Client: A glutamate sits beside a tyrosine and a phenylalanine on a helical face of the flagellar protein FlbT from Rhodobacterales. That face is the target site for this nanobody.

The target sequence is: MALRLTLKPNEKIVVNGCVIRNADRRQLLTIENHADIVRGVDLLDESEAGTPVKNVYYFIQSCLLRPDIRDELVPVIQKDLAKLVPIFHEEIGGHIFEAANHVSGRDFYKAMRALRPLIKYEARLLEMLQSKDAETTAAE

The starting nanobody is: QLQLVESGGGLVQAGGSMRLSCAASGSITGYSMGWHRQAPGKQRELVAAIYRDFTRYDDSVKGRFTISRDNTKNTVYLQMNSLKVEDTAVYYCARDSLISGIADYWGQGTQVTVSS

Computed backbone of the complex, before any changes:
């Protein structure tokens, strides 16, 4: 079925691994067939990948966008995913194994999707730690 | 405006070693950094790149060159061993992008000349 996308000015999307950047005006696109679509909000900039989960996500994103470096990145991704397993408890850790399976199958789109819940969880943990540090500093 | 300044180039005999340094005027933490080179009459080419612990090398330098970084000093290094005359070029430090392979900041370059 057709999918309609409203693109913001200068928004990037990824359609089946192809990066498309919108011009300076809002545009409506219709995708008439099935496509693997990554919206701009789900793409990390290089500078945003400063946490363990975001770093792995960024490597997987790089595999999606840069076929020429996939063979070099995949072993690094699998090693980094393995390092995440002991950090997260069993309920959340399932996302790690799902992502690892997709990376093994060279489905980097699905691997990225599998990690999105873990990115959200990591962000909440970091906010909690920052809030505790701020409260401790203010109390002292 | 990040500024990158290369140093350590010069004349060296074939089979010798040389270490290049690239000092950055600001933080390079979280960015991909690379060494590129341009020989006379040739296009500039990537030699080595580093993003966190991930390193990449051109096939012509694998096993001979090592890229490294010290984020506390905002410095990137290129250790060049077993140098060949074919390595003669101007070497540039750059801040690269892992996902695009395009650099957004360049140094002025340092000359490396390998004599036989």
């Amino acid at each position: 079925m057709a999918l309609r996308l409203t693109l913001k000015p200068n928004e990037k999307i990824v359609v089946n691994g192809c990066v498309i950047r919108n011009a300076d005006r809002r545009q409506l696109l219709t995708i008439e067939n099935h496509a693997d679509i990554v919206r701009g909000v789900d793409l990390l900039d290089e500078s945003e990948a400063g946490t363990p989960v975001k770093n792995v996500y960024y490597f997987i994103q790089s595999c999606l966008l840069r076929p020429d470096i996939r063979d070099e990145l995949v072993p690094v991704i699998q090693k980094d995913l393995a390092k995440l397993v002991p950090i997260f408890h069993e309920e959340i850790g399932g996302h790690i194994f799902e992502a690892a399976n997709h990376v093994s199958g060279r489905d980097f789109y699905k691997a990225m999707r599998a990690l999105r819940p873990l990115i959200k969880y990591e962000a909440r943990l970091l906010e909690m730690l920052q809030s505790k540090d701020a409260e401790t500093t203010a109390a002292e | 405006q990040l500024q990158l300044v290369e140093s350590g180039g010069g004349l060296v005999q074939a089979g010798g070693s040389m270490r290049l340094s690239c000092a950055a005027s600001g933080s390079i933490t979280g960015y991909s950094m690379g060494w590129h080179r341009q020989a006379p009459g040739k296009q500039r080419e990537l030699v080595a790149a580093i993003y966190r612990d991930f390193t990449r090398y051109d096939d012509s330098v694998k096993g001979r060159f090592t890229i490294s970084r010290d984020n506390t000093k905002n410095t990137v290094y290129l250790q060049m061993n077993s140098l060949k005359v074919e390595d003669t070029a101007v070497y540039y430090c750059a801040r690269d992008s892992l996902i695009s392979g395009i650099a957004d900041y360049w140094g002025q370059g340092t000359q490396v000349t390998v004599s036989s």

How do they meet?

Consultant: All structures and binding effects here are predictions, and none of these nanobodies has been made or tested. Numbering runs sequentially along each chain, with no antibody scheme.

That glutamate is target Glu46, which hydrogen-bonds to the backbone of binder Ser32 in CDR1 and Leu98 in CDR3. The aromatic pair, Tyr58 and Phe59, lies against binder Leu98 and CDR2's Tyr51. Each mutant is compared with the parent, meaning the best design so far.

Client: What do the binder substitutions Tyr51Phe and Ser97Ile do together?

Consultant: This mutant ranks far lower. In the parent, Tyr51 rests against target Glu46, Tyr58 and Phe59, while Ser97 only grazes the site. Both substitutions remove a hydroxyl near Glu46, perhaps leaving its charge in surroundings that are too greasy. The mutant has no reliable pose to show which matters more.

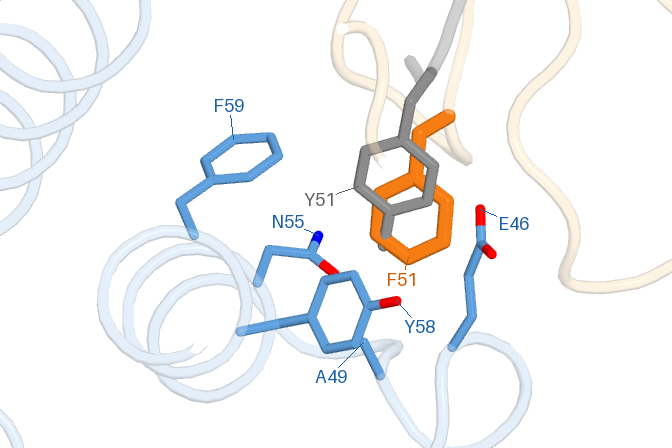
Tyr51Phe is shown with the old side chain in gray, the new one in orange, and target residues including Glu46, Tyr58 and Phe59 in blue. Each close-up shows one of several predicted models, with close polar atoms joined by dashes; some don't hold up in repeat predictions, and the text doesn't count them.

Client: How about Ser32His with Arg56Asp?

Consultant: The pair ranks far lower, and its placement is uncertain. Binder Arg56, though close to the positive target Arg66, lies on Ile69 and forms a salt bridge with Glu72. Aspartate would probably repel that glutamate. A bulky histidine could also disturb the backbone hydrogen bond from binder position 32 to Glu46.

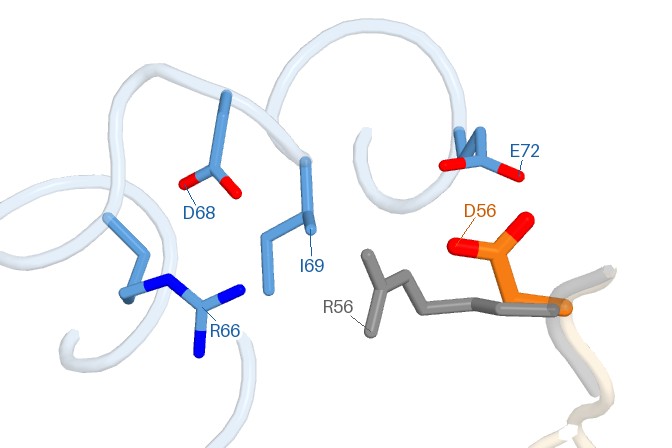
Arg56Asp is overlaid on the parent's pose, near target Arg66, Ile69 and Glu72.

Client: And Asp96Arg with Ile99Leu, both in CDR3?

Consultant: The ranking is essentially unchanged, so the starting design remains the parent. Leucine covers target Tyr58, Ser62 and Leu65 as isoleucine does. Binder position 96 hardly reaches Glu46 with either side chain, which may be why reversing its charge seems to matter little. Elsewhere, binder Asp53 comes close to the similarly charged target Asp80.

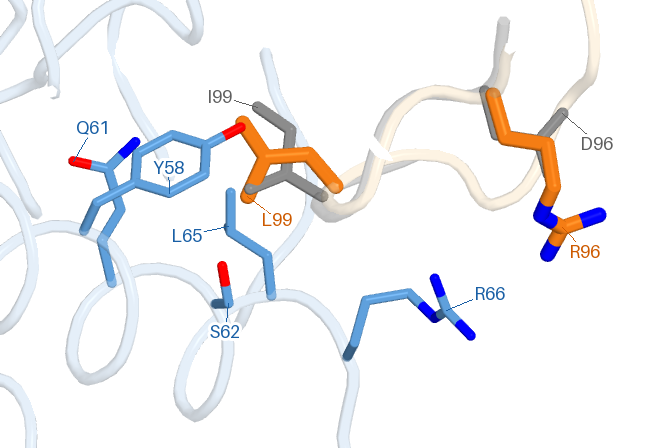
Ile99Leu and Asp96Arg appear with target Tyr58, Ser62, Leu65 and Arg66.

Client: What happens with Tyr51Lys alone?

Consultant: It ranks higher and becomes the parent. Lysine keeps tyrosine's contacts with target Glu46, Tyr58 and Phe59 and adds a salt bridge to Glu46. The likely advantage is that its carbon chain can lie along the rings while its charged tip pairs with the acid. Binder Phe54 also gains contact with target Val76, although Asp53 now sits near target Asp80.

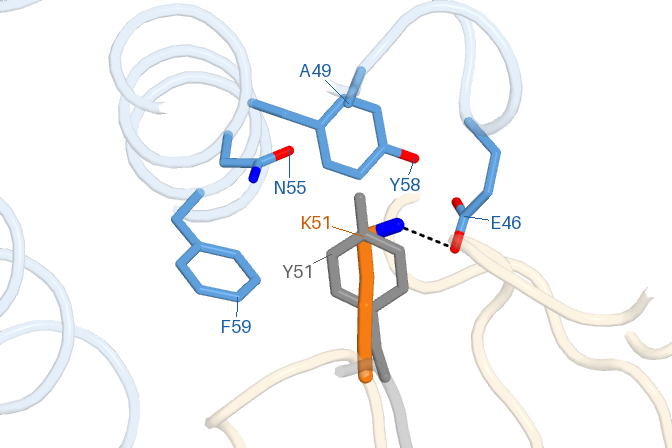
Tyr51Lys is drawn among target Glu46, Asn55, Tyr58 and Phe59.

Client: On that parent, what about Arg52Ile and Asp53Asn?

Consultant: They rank far lower, with no dependable model of the complex. The parent's Arg52 hydrogen-bonds to the backbone of target Asn55 and leans on Asn55 and Phe59. Isoleucine's side chain cannot make that bond. This loss may outweigh any relief from removing the charge near target Asp80, but the mutant does not separate the two effects.

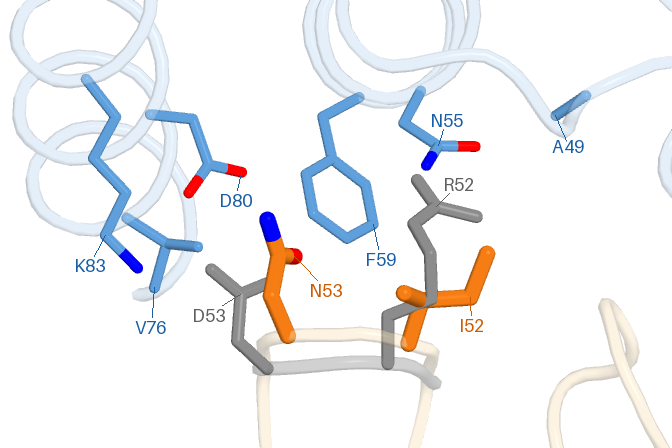
Arg52Ile and Asp53Asn are superimposed on the parent's pose, beside target Asn55, Phe59 and Asp80.

Client: Suppose the substitutions are Arg52Lys and Phe54Tyr.

Consultant: That also ranks far lower. Lysine keeps the charge but lacks arginine's broad hydrogen-bonding group for the backbone of target Asn55. Binder Phe54 nestles among target Phe59, Glu72, Leu73 and Val76, where an added hydroxyl may fit poorly. Either could be responsible, and the mutant's own contacts are unresolved.

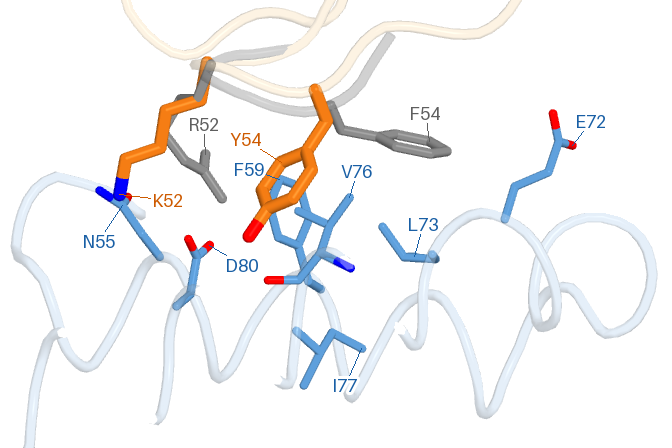
Phe54Tyr and Arg52Lys are laid over the parent's pose, with target Asn55, Phe59, Leu73 and Val76.

Client: Where does Arg52Trp with Leu98His land?

Consultant: Far lower in the ranking, without a trustworthy pose. Binder Leu98 touches target Tyr58, Phe59, Ser62 and Ile69, while its backbone bonds to Glu46 and Arg66. A polar histidine ring plausibly suits that largely hydrophobic spot less well. Tryptophan may also forfeit Arg52's bond to target Asn55, so the cause is ambiguous.

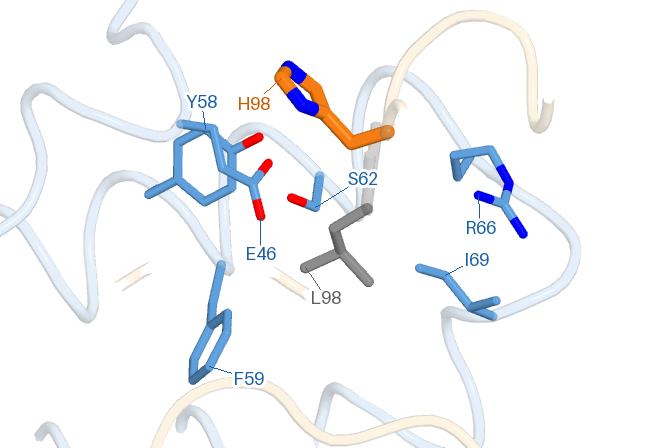
Leu98His is placed on the parent's pose, among target Tyr58, Phe59, Ser62 and Ile69.

Client: What do Arg56Leu and Ser97Asn give?

Consultant: A mutant that ranks higher, so both are carried forward. Leu56 gives up the salt bridge to target Glu72, but it rests against Ile69 and Glu72 and puts no positive charge beside target Arg66. Asn97 makes a hydrogen bond to target Glu46, which serine only brushes, while binder Tyr31 loses its contact with that glutamate. The gain could come from reduced repulsion, the new bond or both.

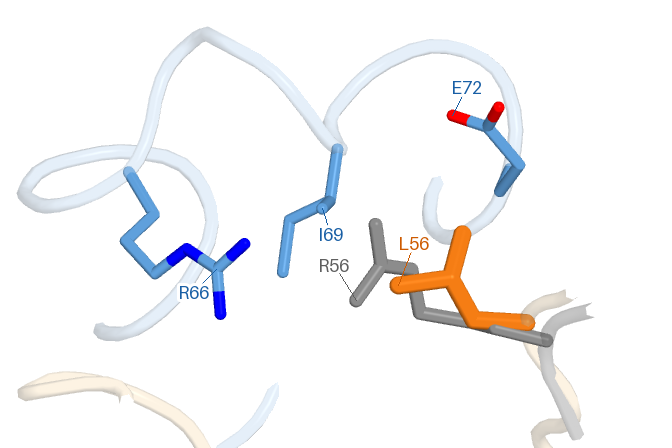
Arg56Leu is shown beside target Arg66, Ile69 and Glu72.

Client: How does Leu98Ile compare with that parent?

Consultant: It ranks far lower. Isoleucine retains the contact with target Phe59 and the backbone bond to Arg66, but loses Tyr58, Ser62, Ile69 and the backbone bond to Glu46. Binder Asn97 loses its bond to Glu46 too. Leucine and isoleucine are equal in size, so shape is the likely cause: branching next to the backbone seems to unseat this stretch of CDR3.

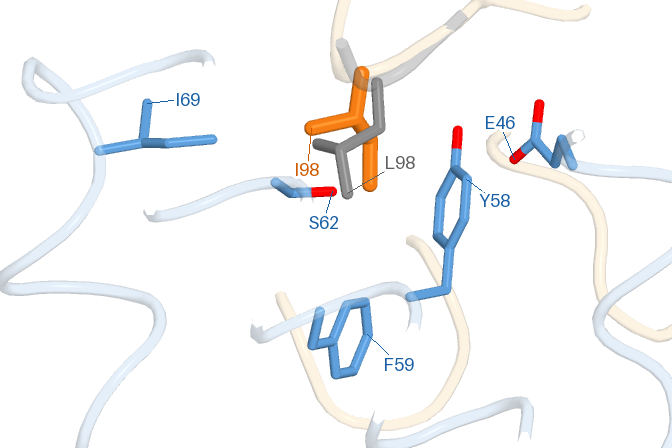
Leu98Ile appears with target Glu46, Tyr58, Phe59, Ser62 and Ile69.

Client: And Phe54Trp?

Consultant: Tryptophan ranks far lower, and no convincing arrangement of the complex emerges. Phenylalanine fits between target Phe59, Glu72, Leu73 and Val76. The larger double ring probably cannot occupy that space without displacing CDR2.

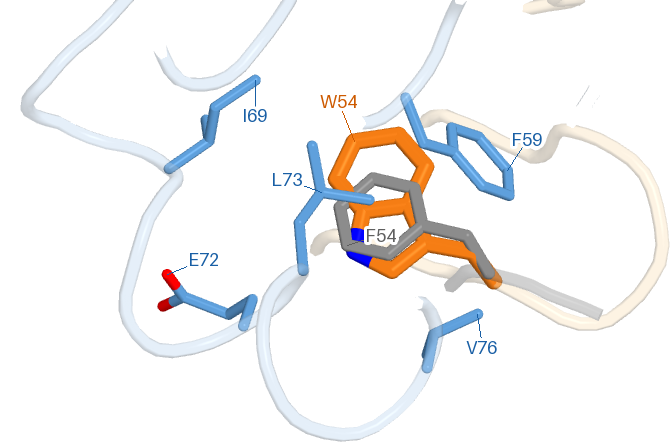
Phe54Trp is drawn with target Phe59, Glu72, Leu73 and Val76.

Client: What about Leu56Val together with Asp96Ser?

Consultant: This combination ranks far lower and cannot be placed with confidence. Valine is shorter than leucine and may fail to reach target Ile69 and Glu72. Binder Asp96 makes only glancing contact with Glu46, but serine could alter the loop's shape, so valine cannot take the blame alone.

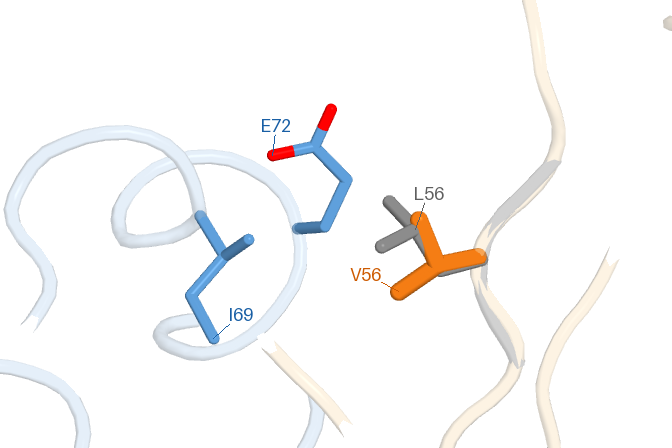
Leu56Val is overlaid on the parent's pose, next to target Ile69 and Glu72.

Client: How do Lys51Trp and Leu98Arg fare?

Consultant: Together they rank far lower. Tryptophan cannot form Lys51's salt bridge with target Glu46, and arginine would bring a charge into Leu98's hydrophobic seat, near target Arg66. Both explanations are inferred from the parent, since the mutant's pose is unsettled.

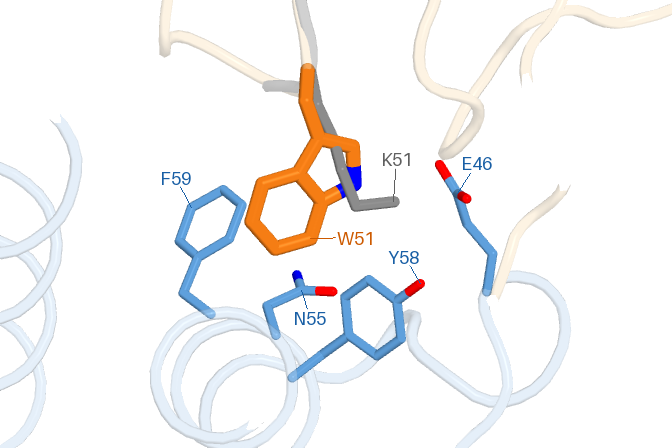
Lys51Trp is superimposed on the parent's pose, with target Glu46, Tyr58 and Phe59.

Client: What is the effect of Leu98Asp with Gly101Phe?

Consultant: The mutant ranks far lower, with no clear position on the target. Aspartate would replace leucine's hydrophobic contact with target Tyr58 and Phe59 by a negative charge near Glu46. Binder Gly101 scarcely meets target Arg66, and phenylalanine there might crowd or stiffen the loop.

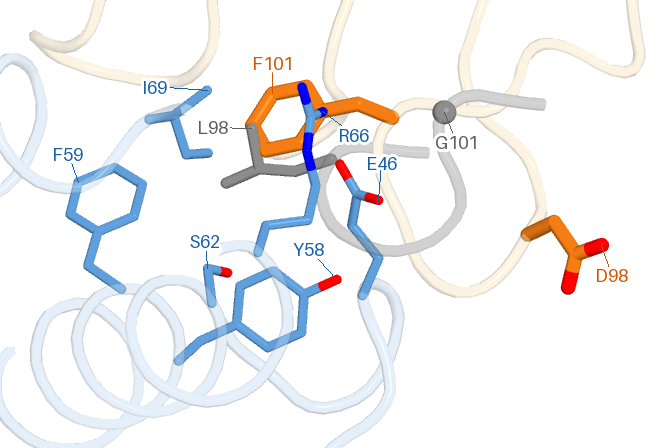
Leu98Asp and Gly101Phe are set onto the parent's pose, near target Glu46, Tyr58, Phe59 and Arg66.

Client: What does Phe54Tyr do by itself?

Consultant: Even alone, it ranks far lower, and the model gives no firm pose. The only addition is a hydroxyl, which may be crowded or lack a partner among target Phe59, Leu73 and Val76. Taken with the tryptophan result, this suggests a space closely matched to phenylalanine. It also means the earlier pairing says little about Arg52Lys.

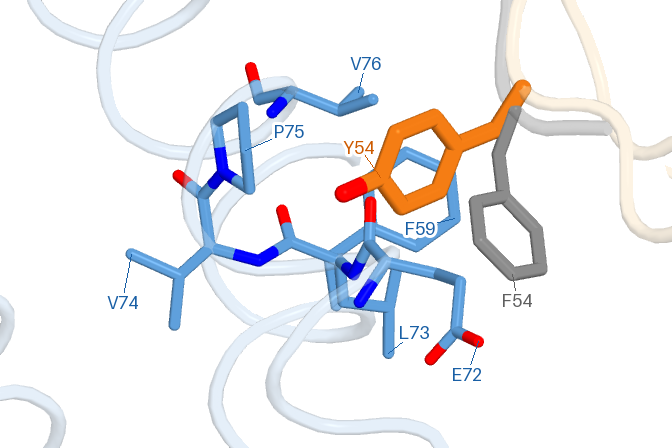
Phe54Tyr is laid over the parent's pose, beside target Phe59, Glu72, Leu73 and Val76.

Client: And Asp53Asn with Asp96Glu?

Consultant: This mutant ranks higher and becomes the parent. Asn53 replaces a like-charge encounter with target Asp80 by a hydrogen bond to it. Glu96, like the aspartate before it, only skims target Glu46. The contacts therefore point to Asn53, though no mutant isolates it. Its presence here also suggests that Arg52Ile is the trouble in their earlier pairing.

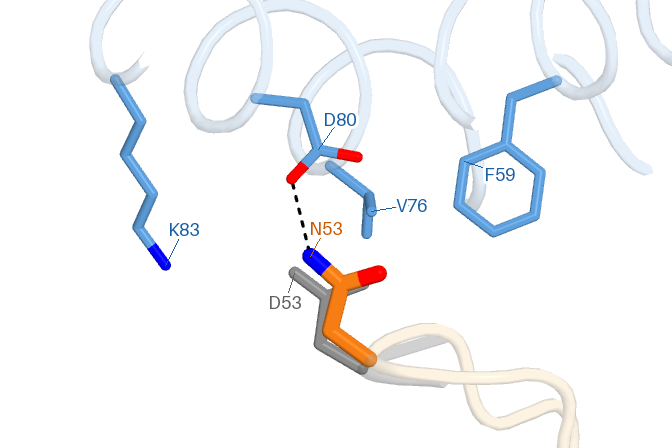
Asp53Asn is shown with target Phe59, Val76, Asp80 and Lys83.

Client: Which design is best overall?

Consultant: The one carrying Tyr51Lys, Asp53Asn, Arg56Leu, Asp96Glu and Ser97Asn. It ranks far higher than the start, and its interface is predicted with confidence.

Its sequence is: QLQLVESGGGLVQAGGSMRLSCAASGSITGYSMGWHRQAPGKQRELVAAIKRNFTLYDDSVKGRFTISRDNTKNTVYLQMNSLKVEDTAVYYCARENLISGIADYWGQGTQVTVSS

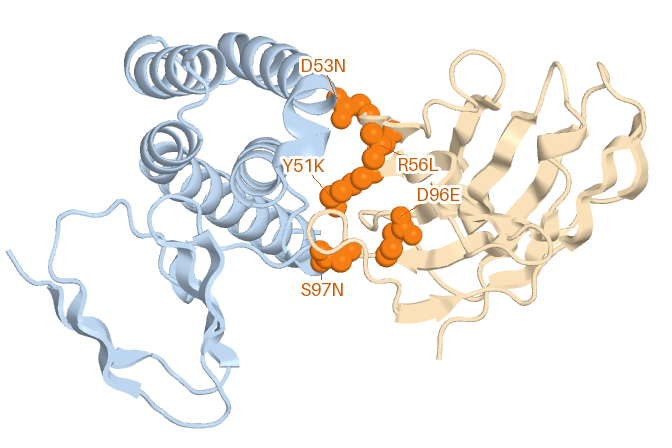
The whole final complex has the target in pale blue and the binder in pale orange, with side chains that differ from the start as orange spheres.

Client: So what does this target want from a binder?

Consultant: The predictions favor a closely fitted hydrophobic center. Binder Phe54 lies against target Phe59, Ile69, Glu72, Leu73 and Val76. Leu98 covers Tyr58, Phe59 and Ile69, with its backbone bonded to Glu46 and Arg66. Beside them, Leu56 meets Ile69 and Glu72, and position 99 appears to accept isoleucine or leucine against Tyr58 and Leu65.

Around that center, they favor polar partners for the target's acids. Glu46 takes a salt bridge from binder Lys51 and hydrogen bonds from Asn97 and the Ser32 backbone. Asp80 takes a hydrogen bond from Asn53 and a salt bridge from Arg52, which also holds the backbone of target Asn55.

They most clearly disfavor a larger or hydroxylated ring at binder position 54 and branching next to the backbone at 98. On the weaker evidence of paired substitutions, they also argue against polar or charged residues at 98, aspartate or valine at 56, hydrophobic replacements for Arg52, and like charges facing target Arg66 or Asp80.